# Designing an antibody Fv against a DUF6471 protein

The target is a DUF6471 domain-containing protein from Phyllobacteriaceae, and the sequence may be just one domain of it. Its site spans two helical stretches and their adjoining loops, mixing alanines and a methionine with charged and polar side chains.

Target: MATRKDNPVNVEYETRAKNLLKGELKRKGVTYAQLAEKLAAMDIHETERNLNNKISRGGFSAAFLLQCLNAIGSENLHLR

Starting Fv: VH: DVQLQESGPGLVKPSQSLSLTCTVTGYSITSLYLQNWIRQFPGNELEWMGYIFYDGQISYNPSLKSRISITRDTSKNQFFLQLNPVTTEDTATYYCARLNFDTLGFDYWGQGTLVTVSA VL: DIKMTQSPSLMSASPGEKVTMTCSASSSLLSSYWYQQKPRSSPKPWIYLTSNLASGVPARFSGSGSGTSYSLTISSMEAEDAATYYCQQNWSTPRTFGAGTKLEIK

Here is the predicted structure of the unmutated complex.
């Protein structure tokens, strides 16, 4: 993990990923508490604290991103 | 108007398969909803059986895991329940129900169909 | 499995009385859900996300609670409120319902 922290391009992409997901949540009007319950309805159990931590870091997996987008009904992402 | 309607045989013999259809009108089963099967036993106890999500993902009650299958036909706007094999303990009123992802509650239920499992 | 325990199982109230029924979860939830059922009818959505009234539910109903303890309150009983009320959770698989509180009019 140290090499990821040393690469500013990786940090930039983590920030882009964070902003994409937070942007979709805002557009859909979904709070982290609501996202947690939506994910739980899909059998994906994440605490509100873990969601906040994962999303704020931007280093979340593509699978996590897909779970979140699916939970809020987003079918399209606006890259950039 | 949103409507869910259960259909299928009302009498099934033990060790055979229970098959039910939920026909949906007023919304698409590919919209952001969970399509659920819920049953109510003669003592009025409600049991969630499972769902199929708008993208085809499924979840089952672990108590039914080896016996249940939920599938759909998006072209007919229908989803299905199979329970195999059945025993007399599966006698219940079976409902299909929609979970709304805005309210996170079951906002529409079918009228229910009684299935009796008897020799 | 999260067990939902409703109390009482049966209660009666006169018109105008305040009614409170409770639902206890075996582990902490984010929200509770309530359904009203009358004889020979399917359950109806009644309260969602703990305290929000479903469409068409009279304002005399309210819901409250957090963690493991939730309640449904009718500020002033009406004859049409006689029904069975189920609480329910969507936090954990399997989704589970309480055994119901049957409310009768005196």
């Amino acid at each position: 993990m140290a090499t990821r922290k040393d690469n500013p391009v990786n940090v930039e992409y983590e920030t882009r990923a964070k902003n994409l997901l937070k942007g979709e949540l805002k557009r859909k009007g979904v709070t982290y508490a609501q996202l947690a319950e939506k994910l739980a309805a899909m059998d994906i159990h994440e605490t509100e604290r873990n969601l906040n931590n994962k999303i704020s870091r931007g280093g979340f997996s593509a699978a996590f991103l897909l779970q979140c987008l699916n939970a809020i009904g987003s079918e399209n992402l606006h890259l950039r | 108007d949103v409507q869910l309607q259960e259909s299928g045989p009302g009498l099934v013999k033990p060790s055979q398969s229970l098959s039910l259809t939920c026909t949906v009108t007023g919304y698409s089963i590919t919209s952001l909803y969970l399509q659920n099967w819920i049953r109510q036993f003669p003592g009025n106890e409600l049991e969630w059986m499972g769902y199929i999500f708008y993208d085809g993902q499924i979840s089952y009650n672990p108590s039914l895991k080896s016996r249940i299958s939920i599938t759909r036909d998006t072209s007919k706007n229908q989803f299905f329940l199979q329970l195999n094999p059945v025993t007399t303990e599966d006698t219940a009123t079976y409902y299909c129900a929609r979970l709304n992802f805005d309210t996170l509650g079951f906002d529409y239920w079918g009228q229910g169909t009684l299935v009796t499992v008897s020799a | 499995d999260i067990k939902m325990t409703q109390s009482p199982s049966l209660m009666s109230a006169s018109p105008g009385e305040k009614v409170t029924m409770t639902c206890s979860a075996s582990s902490s939830l984010l929200s509770s859900y309530w359904y009203q059922q009358k004889p020979r009818s399917s359950p109806k959505p009644w309260i969602y996300l703990t305290s929000n009234l479903a469409s068409g539910v009279p304002a005399r109903f309210s819901g409250s609670g957090s963690g493991t303890s939730y309640s449904l309150t009718i500020s002033s009983m009406e004859a049409e409120d006689a029904a069975t009320y189920y609480c329910q959770q969507n936090w954990s698989t399997p989704r589970t319902f309480g055994a119901g509180t049957k409310l009768e009019i005196k």

All structures and binding effects here are predicted by computation rather than measured in a laboratory. Numbering runs sequentially along each chain. Each trial modifies the best design so far, called the parent.

## Trial 1: VH Y54W

VH Y54W reduces predicted binding. In CDR-H2, Tyr54 rests against target Asn70 and hydrogen-bonds to its side chain and backbone. Tryptophan is bulkier and lacks the hydroxyl, which may spoil this fit, but the variant cannot be placed reliably. Tyr54 stays.

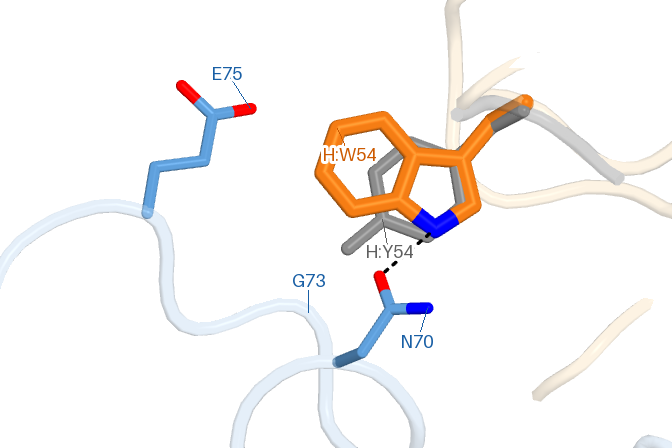
VH Y54W, with the old side chain in gray, the new one in orange, and target Asn70, Gly73 and Glu75 in blue. Each close-up shows one of several predicted models, with close polar atoms joined by dashes; the description keeps to bonds found in a majority of the models.

## Trial 2: VL W91N

The predicted effect of VL W91N is negative. Trp91 in CDR-L3 covers target Ala36 and Ala40. The variant's pose is uncertain, but a small polar amide is probably a poor substitute for a broad ring over these alanines. The parent keeps Trp91.

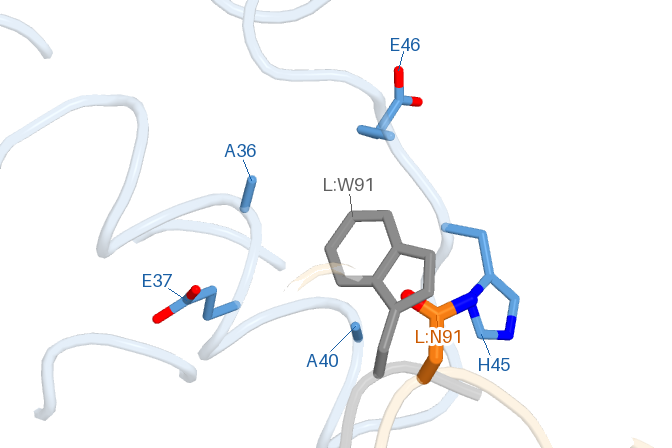
VL W91N beside target Ala36, Glu37, Ala40, His45 and Glu46.

## Trial 3: VH F101Y

With VH F101Y, the Fv is expected to be a weaker binder. Phe101 in CDR-H3 sits among target Lys38, Ala41, Met42 and Ala71, and its backbone hydrogen-bonds to Lys38. An added hydroxyl may be costly in this largely nonpolar setting, though no dependable pose confirms that. The change is dropped.

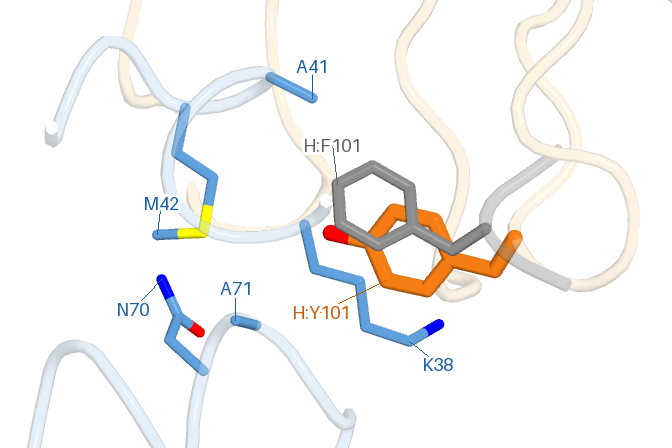
VH F101Y laid onto the parent's pose, with target Lys38, Ala41, Met42, Asn70 and Ala71.

## Trial 4: VH D55F

VH D55F improves predicted binding. This CDR-H2 position trades a hydrogen bond to target Asn70 for packing against it. Elsewhere, VH Tyr51 gains a hydrogen bond to target Asp43 and VH Gln57 one to the target Met42 backbone, while VL Trp91 loses contact with target Ala36. The benefit may come from removing a charge or from these neighbouring adjustments. Phe55 is carried forward.

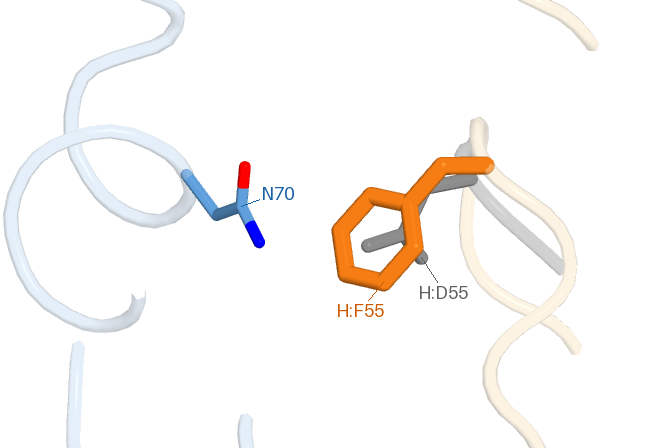
VH D55F beside target Asn70.

## Trial 5: VH Y51N with VL N90M and R95V

Together, VH Y51N, VL N90M and VL R95V greatly reduce predicted binding. In the parent, VH Tyr51 hydrogen-bonds to target Asp43 and the Met42 backbone. VL Arg95 bonds to the backbone of target Ala40 and Ala41 and forms a salt bridge with Asp43, whereas VL Asn90 only grazes those alanines. Losing this polar network is a plausible cause, but the variant has no reliable pose and no single change can be blamed. All three are discarded.

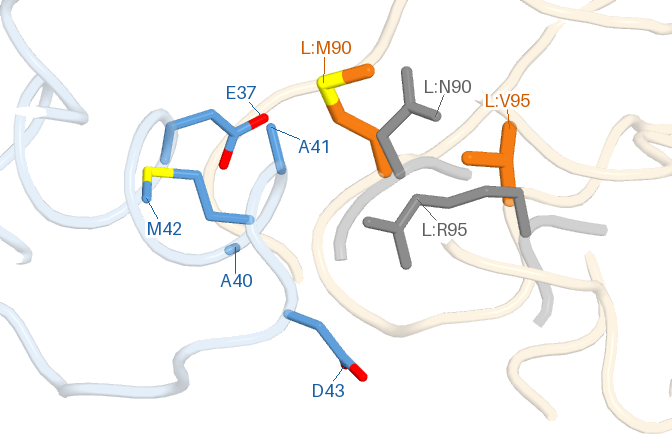
VL R95V and N90M near target Glu37, Ala40, Ala41, Met42 and Asp43.

## Trial 6: VL R95K

The predicted effect of VL R95K is positive. Lys95 in CDR-L3 keeps the hydrogen bond to the target Ala41 backbone but gives up arginine's packing there, its bond to Ala40 and its salt bridge with Asp43. VH Leu34 also loses contact with target Ala41. Lysine remains a long, positively charged donor, but these contacts do not explain the gain. Lys95 joins the parent.

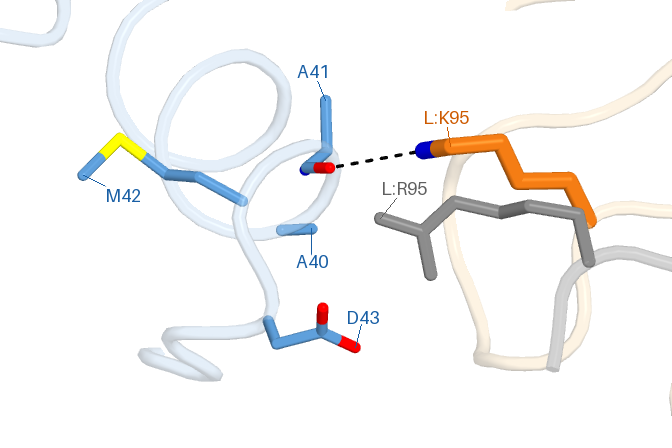
VL R95K with target Ala40, Ala41, Met42 and Asp43.

## Trial 7: VH L104W

Predicted binding is sharply reduced by VH L104W. Leu104 in CDR-H3 lies against target Glu37 and Lys38, whose side chains offer nonpolar stems beneath their charged tips. An indole may be too large for this space, although the variant's placement is unresolved. Leu104 remains.

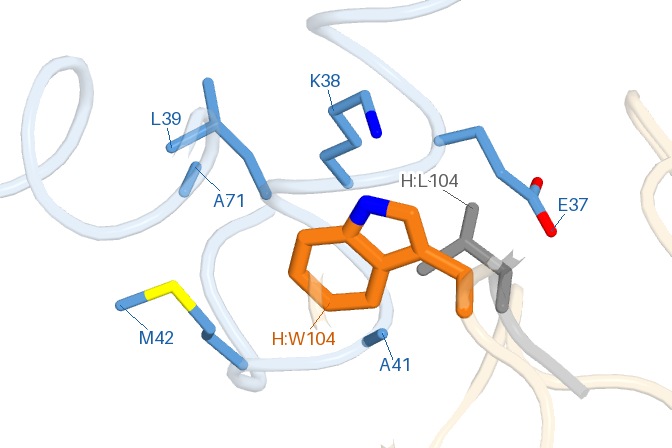
VH L104W among target Glu37, Lys38, Leu39, Ala41, Met42 and Ala71.

## Trial 8: VH F55N

VH F55N is expected to give a weaker binder. In the current parent, Phe55 only brushes target Asn70, and asparagine does the same, so the contacts leave the difference unexplained. Since both aspartate and neutral asparagine trail phenylalanine, charge removal alone seems unlikely to account for trial 4. Phe55 is retained.

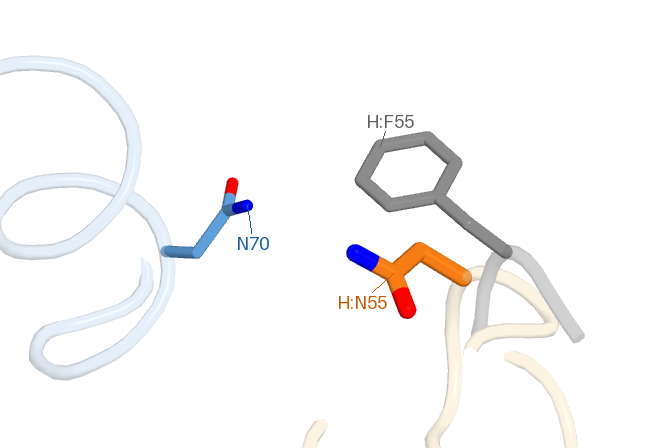
VH F55N next to target Asn70.

## Trial 9: VH L104I

With VH L104I, predicted binding is improved. Isoleucine contacts target Glu37 and Lys38 just as leucine does. VH Leu32 gains contact with target Glu75, while VH Phe53 loses target Met42 and VH Phe101 no longer packs against target Lys38. Different branching at the same size may shift how the Fv sits without crowding the helix. Ile104 is carried forward.

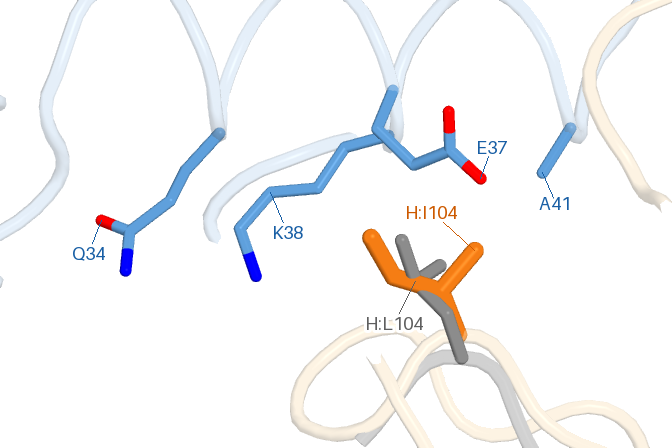
VH L104I with target Gln34, Glu37, Lys38 and Ala41.

## Trial 10: VL L49M

VL L49M leaves predicted binding essentially unchanged. Leu49 in CDR-L2 hardly reaches target Glu37, whereas methionine lies against target Gln34, and VH Phe53 regains target Met42. The added contacts bring no clear advantage, so the parent keeps Leu49.

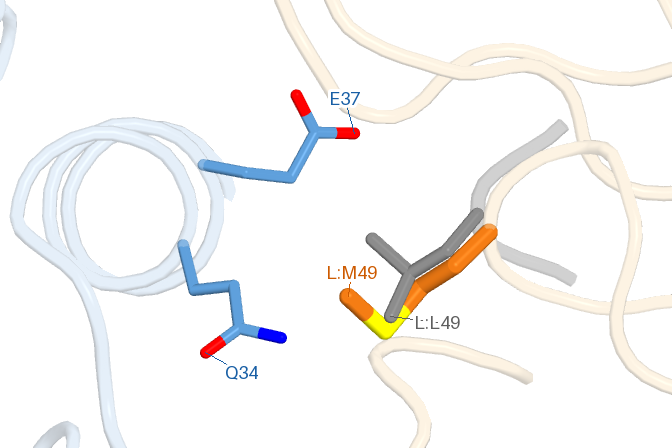
VL L49M near target Gln34 and Glu37.

## Trial 11: VH L99F, I104L and G105S

Combining VH L99F, I104L and G105S is expected to give a stronger binder. Within CDR-H3, Phe99 presses against target Ala41, which Leu99 only skims. The restored Leu104 still contacts target Glu37 and Lys38, and position 105 makes no lasting target contact before or after. VL Ser31 gains a hydrogen bond to target Glu37, and VL Lys95 gains packing against Ala41. Fuller coverage of that alanine could explain the result, but no change is isolated. All three enter the parent.

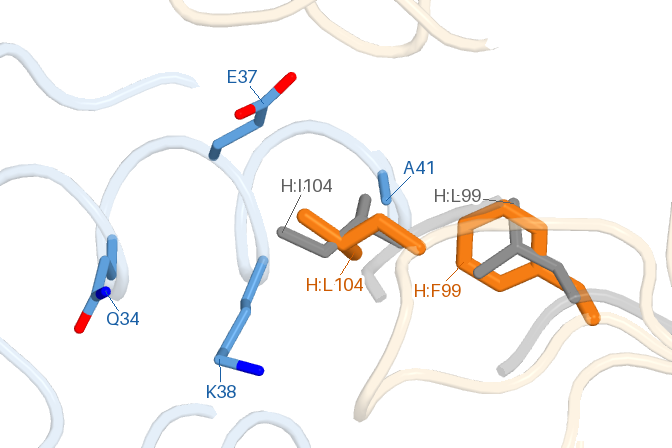
VH I104L and L99F with target Gln34, Glu37, Lys38 and Ala41.

## Trial 12: VL T93N

The predicted effect of VL T93N is roughly neutral. Like threonine, Asn93 in CDR-L3 touches and hydrogen-bonds to target Asp43, and it adds a bond to the target Ala41 backbone. However, VH Tyr51 loses packing against target Asp43 and VL Trp91 against target Ala40, possibly offsetting the gain. Thr93 stays.

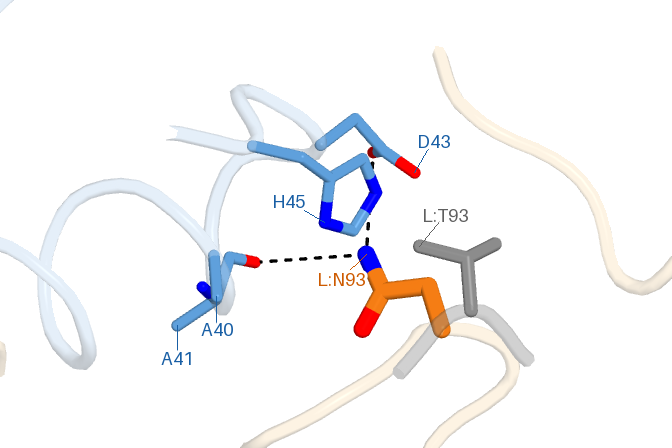
VL T93N beside target Ala40, Ala41, Asp43 and His45.

## Trial 13: VL L30V

After VL L30V, predicted binding is about the same. Val30 in CDR-L1 keeps leucine's contact with target Glu37 and adds target Ala33, while VL Ser31 loses its hydrogen bond to Glu37. These effects may cancel, and the change is not kept.

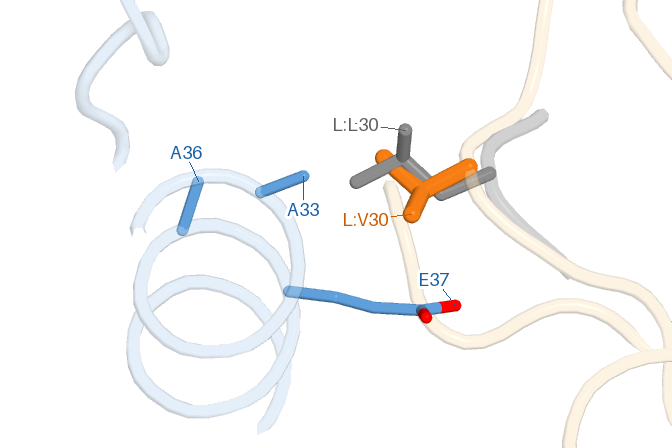
VL L30V with target Ala33, Ala36 and Glu37.

## Trial 14: VH T30A

VH T30A makes no clear difference to predicted binding. Neither threonine nor alanine at this CDR-H1 position contacts the target consistently, which probably explains the tolerance. The parent keeps Thr30.

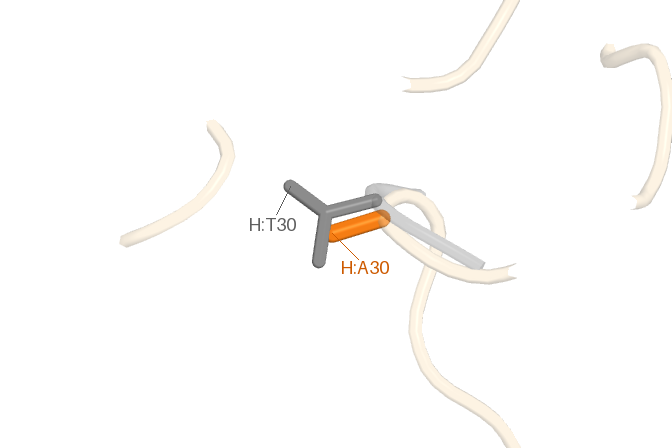
VH T30A, with no target residue close enough to be drawn.

## Trial 15: VH F99W

VH F99W has a negative predicted effect. Both rings rest against target Ala41, so the contacts do not reveal why. The larger indole may fit less comfortably in this part of CDR-H3. Phe99 stays.

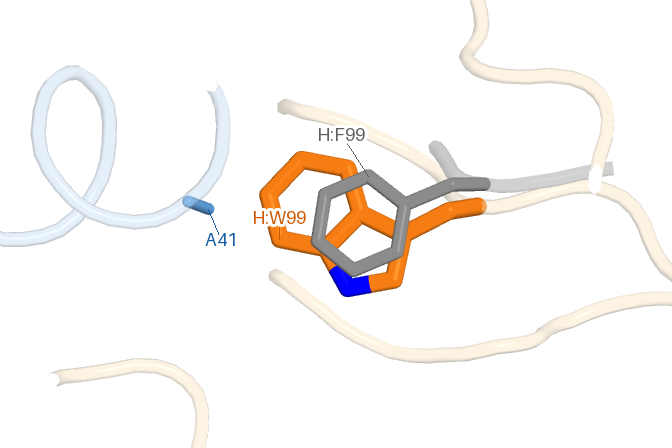
VH F99W beside target Ala41.

## The final design

The best design comes from trial 11 and is expected to be a much stronger binder than the starting Fv. It carries VH D55F, L99F and G105S plus VL R95K, and its interface is modelled with confidence.

Final Fv: VH: DVQLQESGPGLVKPSQSLSLTCTVTGYSITSLYLQNWIRQFPGNELEWMGYIFYFGQISYNPSLKSRISITRDTSKNQFFLQLNPVTTEDTATYYCARFNFDTLSFDYWGQGTLVTVSA VL: DIKMTQSPSLMSASPGEKVTMTCSASSSLLSSYWYQQKPRSSPKPWIYLTSNLASGVPARFSGSGSGTSYSLTISSMEAEDAATYYCQQNWSTPKTFGAGTKLEIK

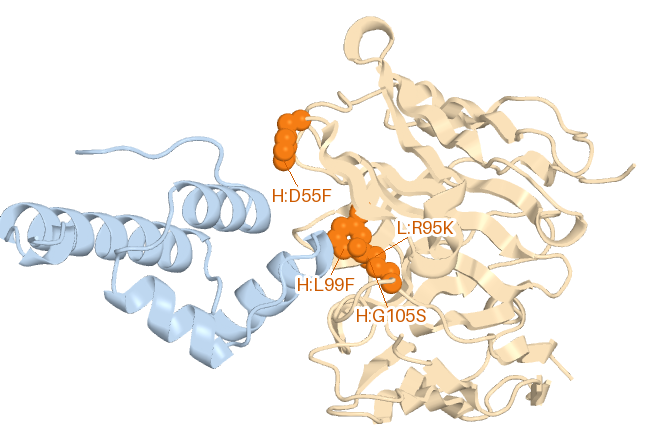
The final complex, with the target in pale blue, the Fv in pale orange and side chains that differ from the start as orange spheres.

## What this target wants

The predictions favor nonpolar side chains of the right size along the target stretch from Ala36 to Met42. VL Trp91 covers target Ala36 and Ala40, VH Phe99 meets target Ala41, and VH Phe101 meets target Met42. Against target Glu37 and Lys38, VH 104 suits a medium aliphatic residue: isoleucine wins the direct comparison, although the best design has leucine. Near target Asn70, the preference is for a hydrogen-bonding tyrosine at VH 54 and phenylalanine at VH 55.

Modelled hydrogen bonds surround this packing. Target Asp43 pairs with VH Tyr51, VH Ser59 and VL Thr93, and target Glu37 with VL Ser31 and Tyr33, all hydroxyl-bearing residues. The target Ala41 backbone bonds to VL 95, where lysine is favored over arginine despite the lost salt bridge.

The predictions argue against tryptophan at VH 54, 99 and especially 104, tyrosine at VH 101, and small polar residues at VH 55 or VL 91. Replacing VH Tyr51 and the polar residues at VL 90 and 95 together is also strongly disfavored. Extra contacts from VL 30, 49 or 93 bring no clear predicted gain.